# Mutating a minibinder against a DMP19 domain protein

The target is the DNA mimic protein DMP19 C-terminal domain-containing protein from Vibrionaceae.

Target sequence: MKELIEKHKQGDLSDSDLIYCVYEFLFSKTMRDTEFSCLSESERHLFYTLALEGQVLNGGFYQYFDSCDGDNIFHAIEGFEVIGLRSAKKIAMKTLLLFQNSSPSMNEDVRREQLQGLTVKDFGVLQTLSHEFADLESENAKLFVRFIYSLS

Starting binder: MRYRKERIIEVIEELTENGELKLTPEELERLKELAKTNPKALYRVMDHYAYRKGGNGEGFEKALKRLIAE

Every structure here, and every verdict on whether binding rises, falls or holds, is computed rather than measured.

## p.Ala41Glu and p.Arg66Glu

Q: Is the pair p.Ala41Glu and p.Arg66Glu harmful or helpful to the starting binder?

A: Helpful, by prediction, and this design becomes the running best. In binder helix 3, Ala41 only grazes target Met31 and Thr34, whereas Glu41 rests against target Arg32. In helix 4, Arg66 hydrogen-bonds to target Ser28 and touches target Met31; Glu66 instead bonds through its backbone to target Arg32.

Acidic side chains plausibly suit that arginine's positive surroundings, though neither mutation can be credited alone. Elsewhere, binder Ala63 gains contact with target Met31, while binder Tyr49 loses target Glu24 and Phe27.

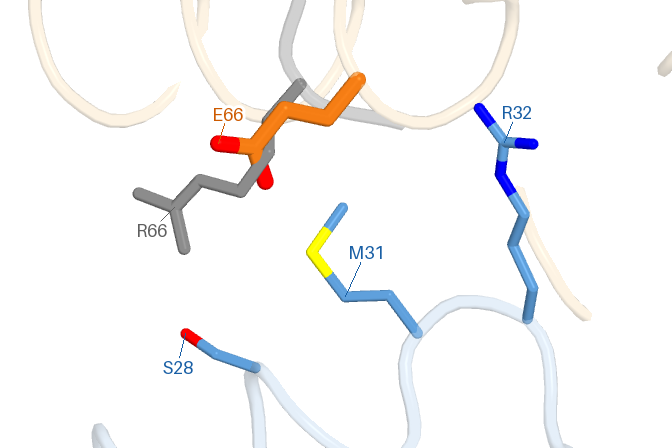
Close-up of p.Arg66Glu, with the old side chain gray, the new one orange, and target Ser28, Met31 and Arg32 blue. These views use one predicted model apiece and draw its polar contacts as dashes; a bond that most other predictions lack is treated as absent in the text.

## p.Lys40Leu and p.Arg44Lys

Q: Do p.Lys40Leu and p.Arg44Lys reduce the binder's affinity for the target?

A: Yes, predicted affinity falls sharply, so the running best stands. In helix 3, binder Lys40 touches target Thr34 and forms a salt bridge with target Asp71. Binder Arg44 nestles among target Phe27, Thr30, Phe36 and Cys68, hydrogen-bonding to the threonine's side chain and backbone.

The mutant cannot be placed reliably, so its contacts are unknown. Leucine cannot form a salt bridge, and lysine lacks arginine's flat, hydrogen-bonding guanidinium group; either loss could matter.

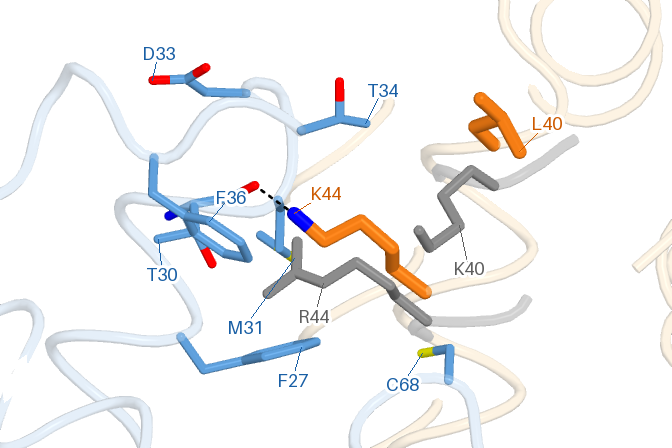
Mutations p.Arg44Lys and p.Lys40Leu with target Phe27, Thr30, Thr34, Phe36 and Cys68.

## p.Lys5Arg, p.Tyr51Pro and p.Arg52Gln

Q: Would you expect p.Lys5Arg, p.Tyr51Pro and p.Arg52Gln to help this binder engage the target?

A: Yes, they are predicted to help, and all three join the running best. Arg5, in the binder's opening loop, keeps lysine's salt bridge to target Glu108, although it lies near the like charge of target Arg112. In helix 3, Pro51 retains tyrosine's packing and backbone hydrogen bond with target Asn58 but loses target Gln63. Position 52 stays peripheral, brushing target Tyr20 and now Glu24.

Binder Asp47 also gains a backbone hydrogen bond to target Gln55. The helix may sit more snugly, but the responsible mutation is unclear.

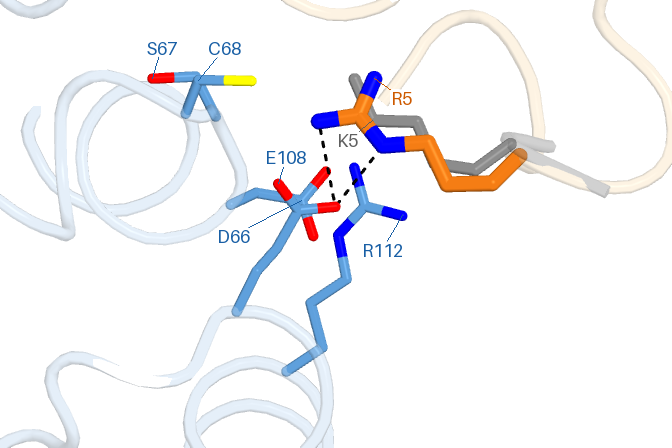
Mutation p.Lys5Arg with target Asp66, Glu108 and Arg112.

## p.Asn18Glu, p.Glu33Lys and p.Gly54Glu

Q: Are these three mutations harmful or helpful?

A: Harmful, according to the prediction, and none is kept. The sites, in binder helix 1, helix 2 and a loop, make no lasting target contact before or after. Binder Arg4 takes over from Arg5 in pairing with target Glu108, but the contacts do not clearly explain the decline.

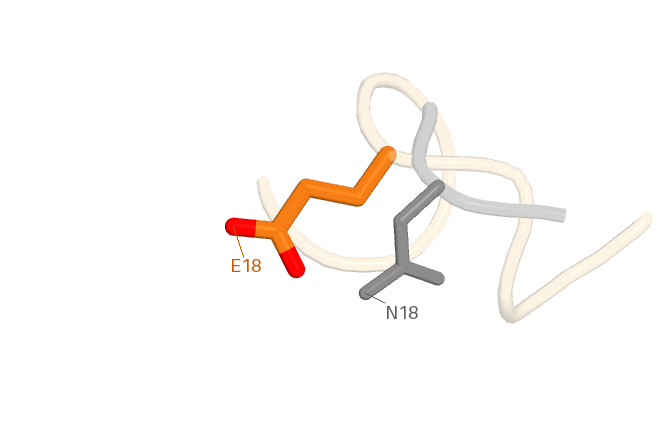
Mutation p.Asn18Glu, with no target residue near enough to draw.

## p.Arg5Gln, p.Arg44Ser and p.Val45Ile

Q: Does this combination reduce the binder's affinity?

A: Yes, computed affinity drops steeply, and the running best is unchanged. No dependable bound arrangement emerges. Glutamine lacks the charge that pairs binder Arg5 with target Glu108, and serine is probably too short to fill the Arg44 site. Isoleucine adds bulk where binder Val45, in helix 3, meets target Phe27. These possible costs cannot be separated.

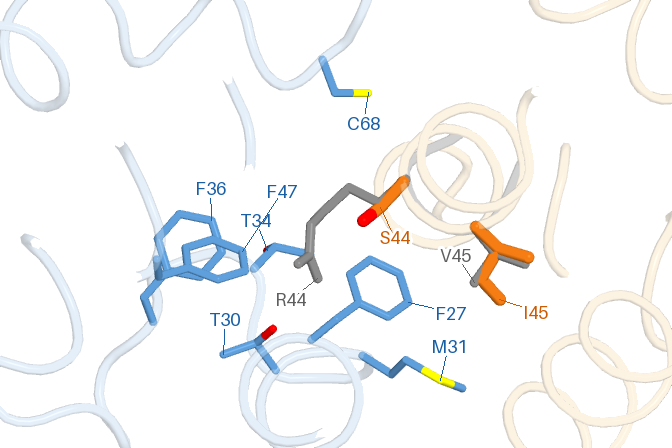
Mutations p.Arg44Ser and p.Val45Ile laid onto the earlier pose, with target Phe27, Thr30 and Phe36.

## p.Arg5Glu, p.Gln52Asn and p.Leu67Tyr

Q: Would you expect p.Arg5Glu, p.Gln52Asn and p.Leu67Tyr to aid engagement?

A: No, they are predicted to hinder it severely and are dropped. The mutant's placement is uncertain, but binder Glu5 could repel target Glu108, which Arg5 attracts. In helix 4, Leu67 lies against target Met31 and bonds through its backbone to target Arg32, a fit that tyrosine may disturb. Binder Gln52 has little contact to lose.

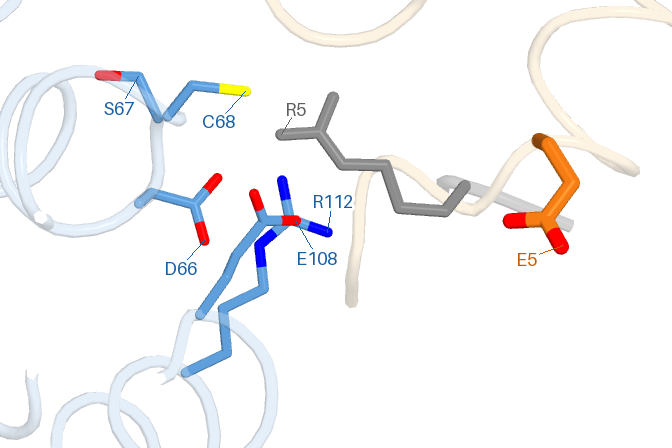
Mutation p.Arg5Glu overlaid on the earlier pose, with target Asp66, Glu108 and Arg112.

## p.Glu41Asn, p.Val45Glu and p.Gln52Arg

Q: Is this set of mutations harmful or helpful?

A: Very harmful, the prediction suggests, so the running best stays. The design has no convincing docked position. Glu45 would put a charge where binder Val45 meets the nonpolar ring of target Phe27, a likely penalty. Asn41 also removes a negative charge beside target Arg32, while Arg52 restores the starting residue at the binder's interface edge.

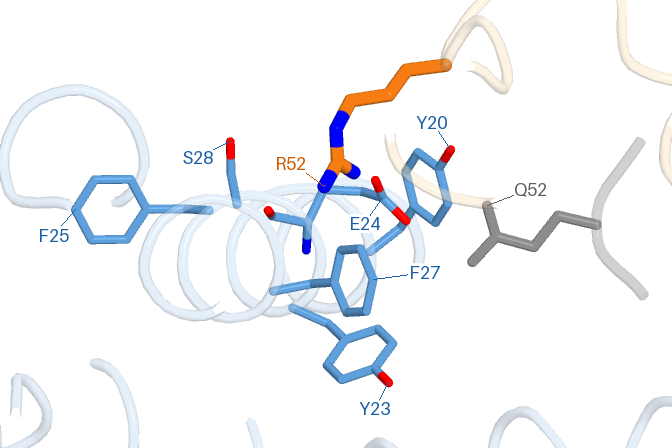
Mutation p.Gln52Arg superimposed on the earlier pose, with target Tyr20, Tyr23 and Glu24.

## p.Arg5Gly, p.Glu41Lys and p.Arg44Tyr

Q: Do p.Arg5Gly, p.Glu41Lys and p.Arg44Tyr reduce affinity for the target?

A: Yes, modelled affinity decreases greatly, and the design is set aside. The binder shifts on the target. Its Tyr44 lies against target Phe27, Phe36 and Phe47 but lacks arginine's hydrogen bonds to target Thr30. Gly5 loses the salt bridge to target Glu108, which binder Arg4 picks up. Lys41 touches target Arg32 and Thr34, bringing a positive charge where glutamate offers a negative one.

Aromatic packing alone may be insufficient at position 44, though the other mutations could share the blame.

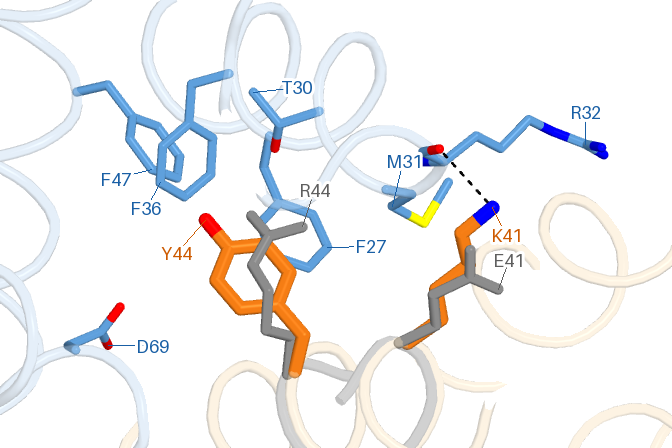
Mutations p.Arg44Tyr and p.Glu41Lys with target Phe27, Thr30, Arg32, Phe36 and Phe47.

## p.Met1Tyr, p.Arg4Asn and p.Val45Ser

Q: Would you expect these mutations to help the binder engage?

A: No, predicted engagement is far poorer, and none carries forward. No trustworthy complex results. In the running best's opening loop, Met1 touches target Asp66 and Arg4 has no stable partner. Small, polar serine probably covers target Phe27 less well than binder Val45 does, although the loop mutations may also contribute.

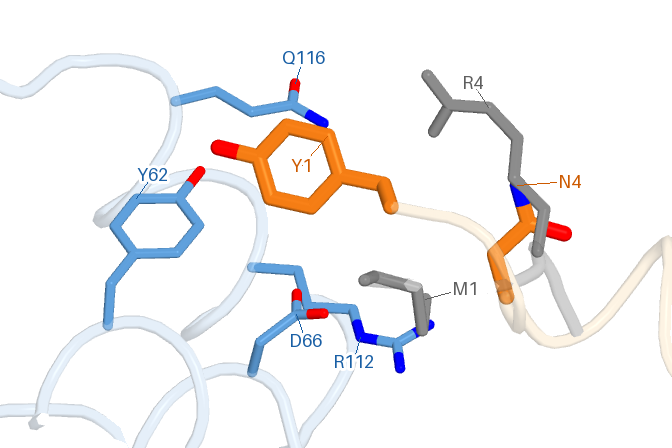
Mutations p.Met1Tyr and p.Arg4Asn laid onto the earlier pose, with target Tyr62, Asp66, Arg112 and Gln116.

## p.Arg44Lys, p.Val45Ala and p.Ile68Tyr

Q: Are p.Arg44Lys, p.Val45Ala and p.Ile68Tyr harmful or helpful?

A: Strongly harmful, as computed, leaving the running best in place. The binding position is unresolved. Binder Arg44 and Val45 both press against target Phe27, and both become smaller, whereas Ile68 in helix 4 only skims target Arg32. Lysine again preserves the charge at 44, hinting that shape and hydrogen bonding matter too.

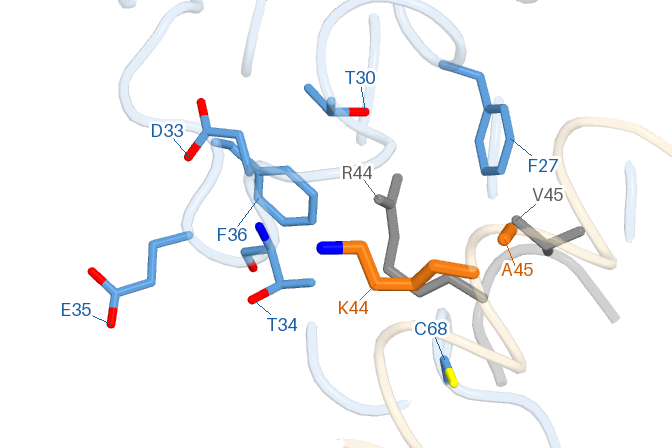
Mutations p.Arg44Lys and p.Val45Ala overlaid on the earlier pose, with target Phe27, Thr30 and Phe36.

## p.Arg44Gln and p.Pro51Gly

Q: Does pairing p.Arg44Gln with p.Pro51Gly reduce affinity?

A: Yes, a large decrease is predicted, and both are discarded. The new contacts cannot be assigned with confidence. Glutamine can hydrogen-bond but may lack the reach of binder Arg44 toward target Thr30. Glycine removes the ring that binder Pro51 sets against target Asn58 and may loosen the backbone there.

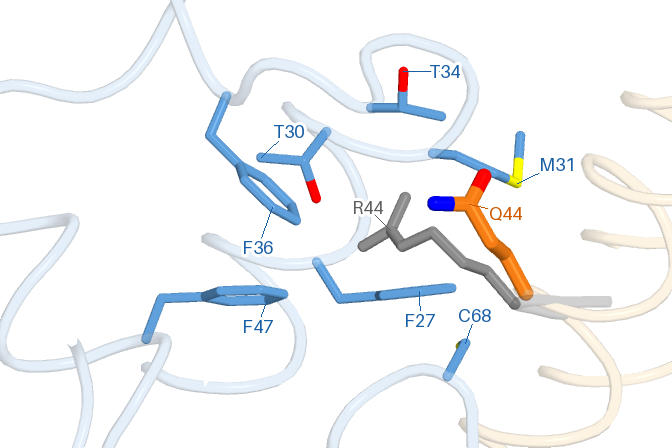
Mutation p.Arg44Gln with target Phe27, Thr30, Phe36 and Cys68.

## p.Leu28Ile, p.Asn38His and p.Glu61Ser

Q: Would you expect p.Leu28Ile, p.Asn38His and p.Glu61Ser to help engagement?

A: Yes, modelled engagement improves, making this design the running best. The sites lie in binder helix 2, a loop and helix 4, and neither old nor new residues touch the target consistently.

Hydrogen bonds appear elsewhere: from the backbone of binder Tyr3 to target Arg112, from binder Tyr49 to target Glu24, and from binder Asn56 to target Tyr20. Binder Pro51 loses its packing against target Asn58. A subtle adjustment of the fold may be responsible, but no direct contact explains it.

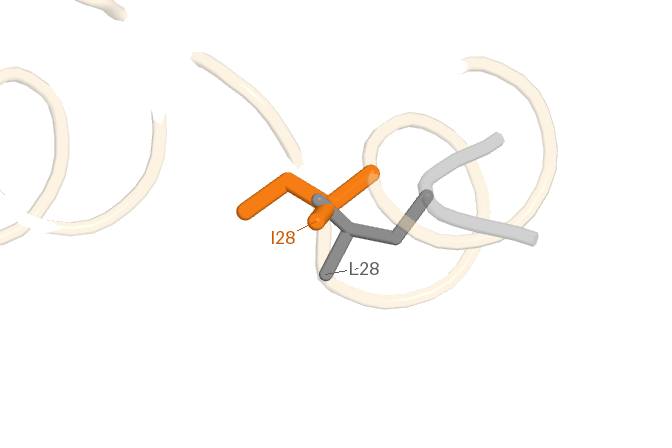
Mutation p.Leu28Ile, with no target residue within drawing range.

## p.Arg4Glu and p.Asp47Glu

Q: Is the pair p.Arg4Glu and p.Asp47Glu harmful or helpful?

A: Harmful, by prediction, so neither is retained. In binder helix 3, Glu47 keeps aspartate's links to target Gln55, Ser67 and the Cys68 backbone, adds packing against that cysteine, and avoids the like charge of target Glu108. Glu4 loses arginine's faint contact with target Arg112.

Binder Tyr3 also loses its bond to target Arg112, and binder Lys40 trades target Thr34 for Cys68. These changes may outweigh the local gains, though the cause is uncertain.

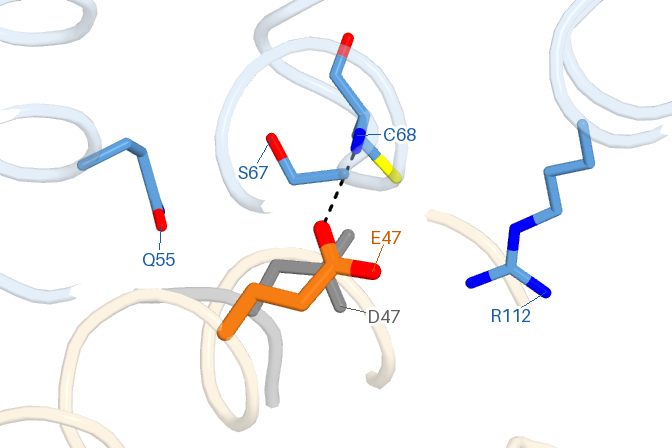
Mutation p.Asp47Glu with target Gln55, Ser67, Cys68 and Arg112.

## p.Tyr3Phe, p.Asp47Pro and p.Leu67Val

Q: Does this trio reduce the binder's affinity for the target?

A: Yes, expected affinity is much lower, and the running best holds. The design finds no reliable placement. Proline cannot reproduce the hydrogen bond from binder Asp47 to the target Cys68 backbone, and it may distort helix 3. Valine may reach target Met31 less well than binder Leu67 does. Binder Tyr3 bonds through its backbone, which phenylalanine could in principle preserve.

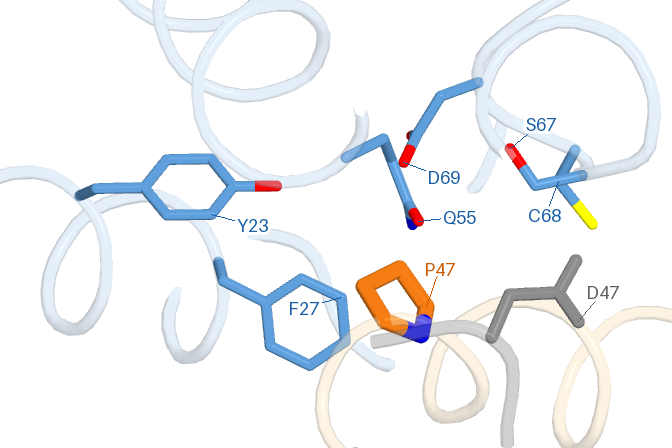
Mutation p.Asp47Pro superimposed on the earlier pose, with target Gln55, Ser67 and Cys68.

## p.Met1Gly, p.Lys32Arg and p.Glu70Asp

Q: Would you expect p.Met1Gly, p.Lys32Arg and p.Glu70Asp to help this binder?

A: No, predicted engagement is about the same, and they are not adopted. Binder Met1 has no steady contact in the running best, and Gly1 merely grazes target Asp66 and Arg112. Binder position 32, in helix 2, stays off the interface, while Asp70 loses a glancing contact with target Arg32. Such marginal changes fit the neutral result.

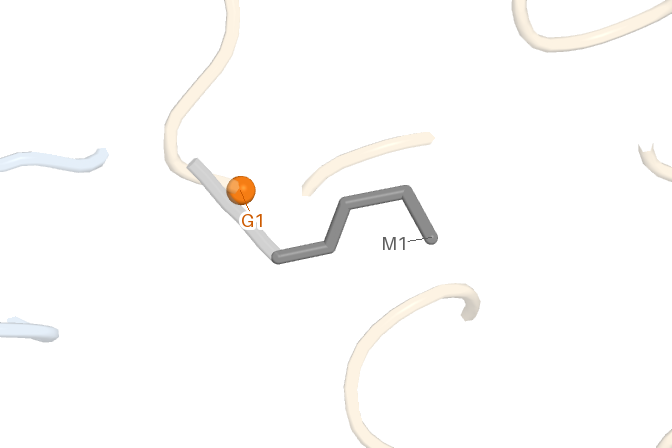
Mutation p.Met1Gly, with no target residue close enough to show.

## p.Arg2Asp and p.Leu67Tyr

Q: Are p.Arg2Asp and p.Leu67Tyr harmful or helpful?

A: Very harmful, as modelled, and the running best remains. In the binder's opening loop, Arg2 rests against target Tyr62 and forms a salt bridge with target Asp66. Asp2 loses both, perhaps through charge repulsion. Tyr67 keeps leucine's contacts and adds packing against target Arg32.

The binder shifts, losing the bond from its Tyr3 to target Arg112 and bringing its Asp47 near the like charge of target Asp69. Either the lost salt bridge or the bulkier ring could drive this.

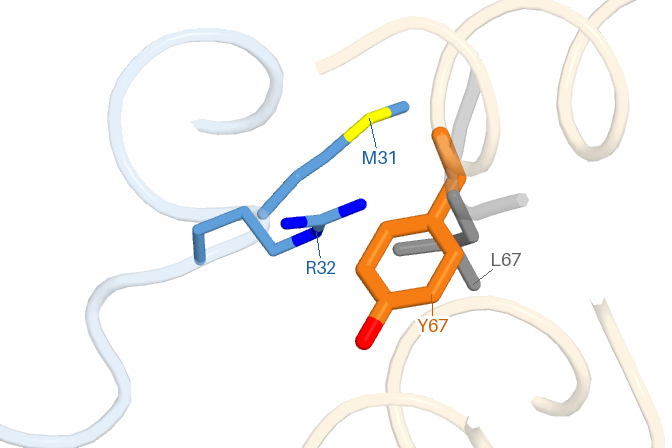
Mutation p.Leu67Tyr with target Met31 and Arg32.

## p.Arg44Leu, p.Pro51Ile and p.Ala63Arg

Q: Do p.Arg44Leu, p.Pro51Ile and p.Ala63Arg reduce affinity?

A: Yes, predicted affinity falls a long way, and none is kept. No credible bound position emerges. Leucine offers nonpolar surface but cannot replace the hydrogen bonds from binder Arg44 to target Thr30. Ile51 may alter proline's fit against target Asn58 and Gln63, and Arg63 may crowd the spot where alanine, in binder helix 4, meets target Met31.

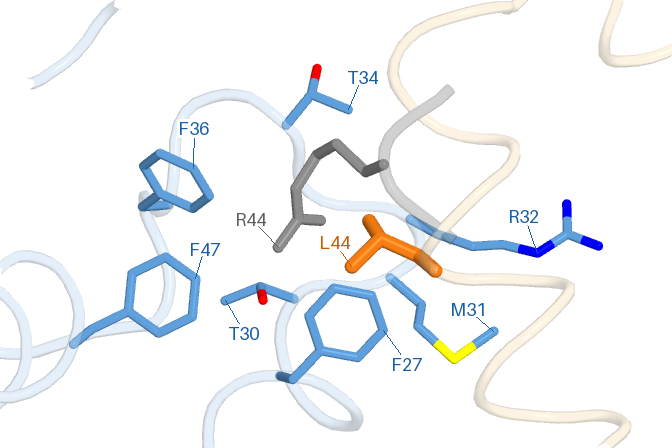
Mutation p.Arg44Leu laid onto the earlier pose, with target Phe27, Thr30, Thr34 and Phe36.

## The resulting binder

The overall best design carries p.Lys5Arg, p.Leu28Ile, p.Asn38His, p.Ala41Glu, p.Tyr51Pro, p.Arg52Gln, p.Glu61Ser and p.Arg66Glu. It is predicted to be a far better binder than the start, with a confidently modelled interface.

Final sequence: MRYRRERIIEVIEELTENGELKLTPEEIERLKELAKTHPKELYRVMDHYAPQKGGNGEGFSKALKELIAE

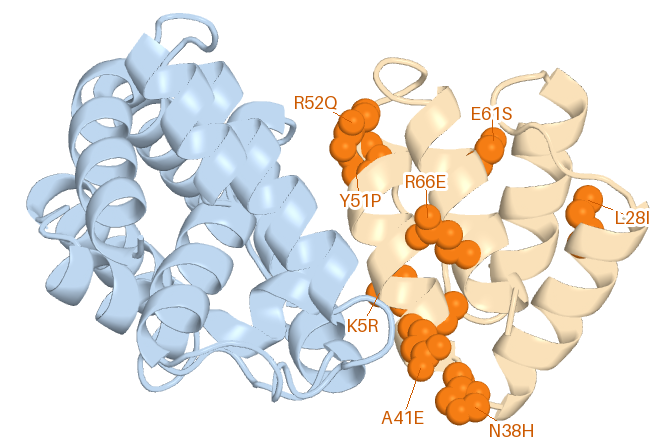
The whole final complex, with the target pale blue, the binder pale orange, and side chains that differ from the start as orange spheres.

## What this target wants from a binder

Every design combines mutations, so preferences at single positions are inferences.

The predictions favor an interface built on binder helix 3. Arginine at 44 combines packing against target Phe27 and Phe36 with hydrogen bonds to target Thr30, and compact, nonpolar valine at 45 also covers target Phe27. Every design replacing either fares far worse. Aspartate at 47 bonds to the target Cys68 backbone, binder His48 and Tyr49 bond to target Glu24, and binder Pro51 meets target Asn58 and Gln63.

Around this core, the predictions favor arginines at binder positions 2 and 5, facing target Asp66 and Glu108, and glutamates at 41 and 66, near target Arg32. Nonpolar alanine at 63 and leucine at 67 suit target Met31.

They disfavor removing or reversing the positive charges at binder positions 2 and 5, placing a polar residue at 45 or proline at 47, and swapping leucine at 67 for tyrosine or valine. Most consistently, they argue against replacing Arg44, even with lysine.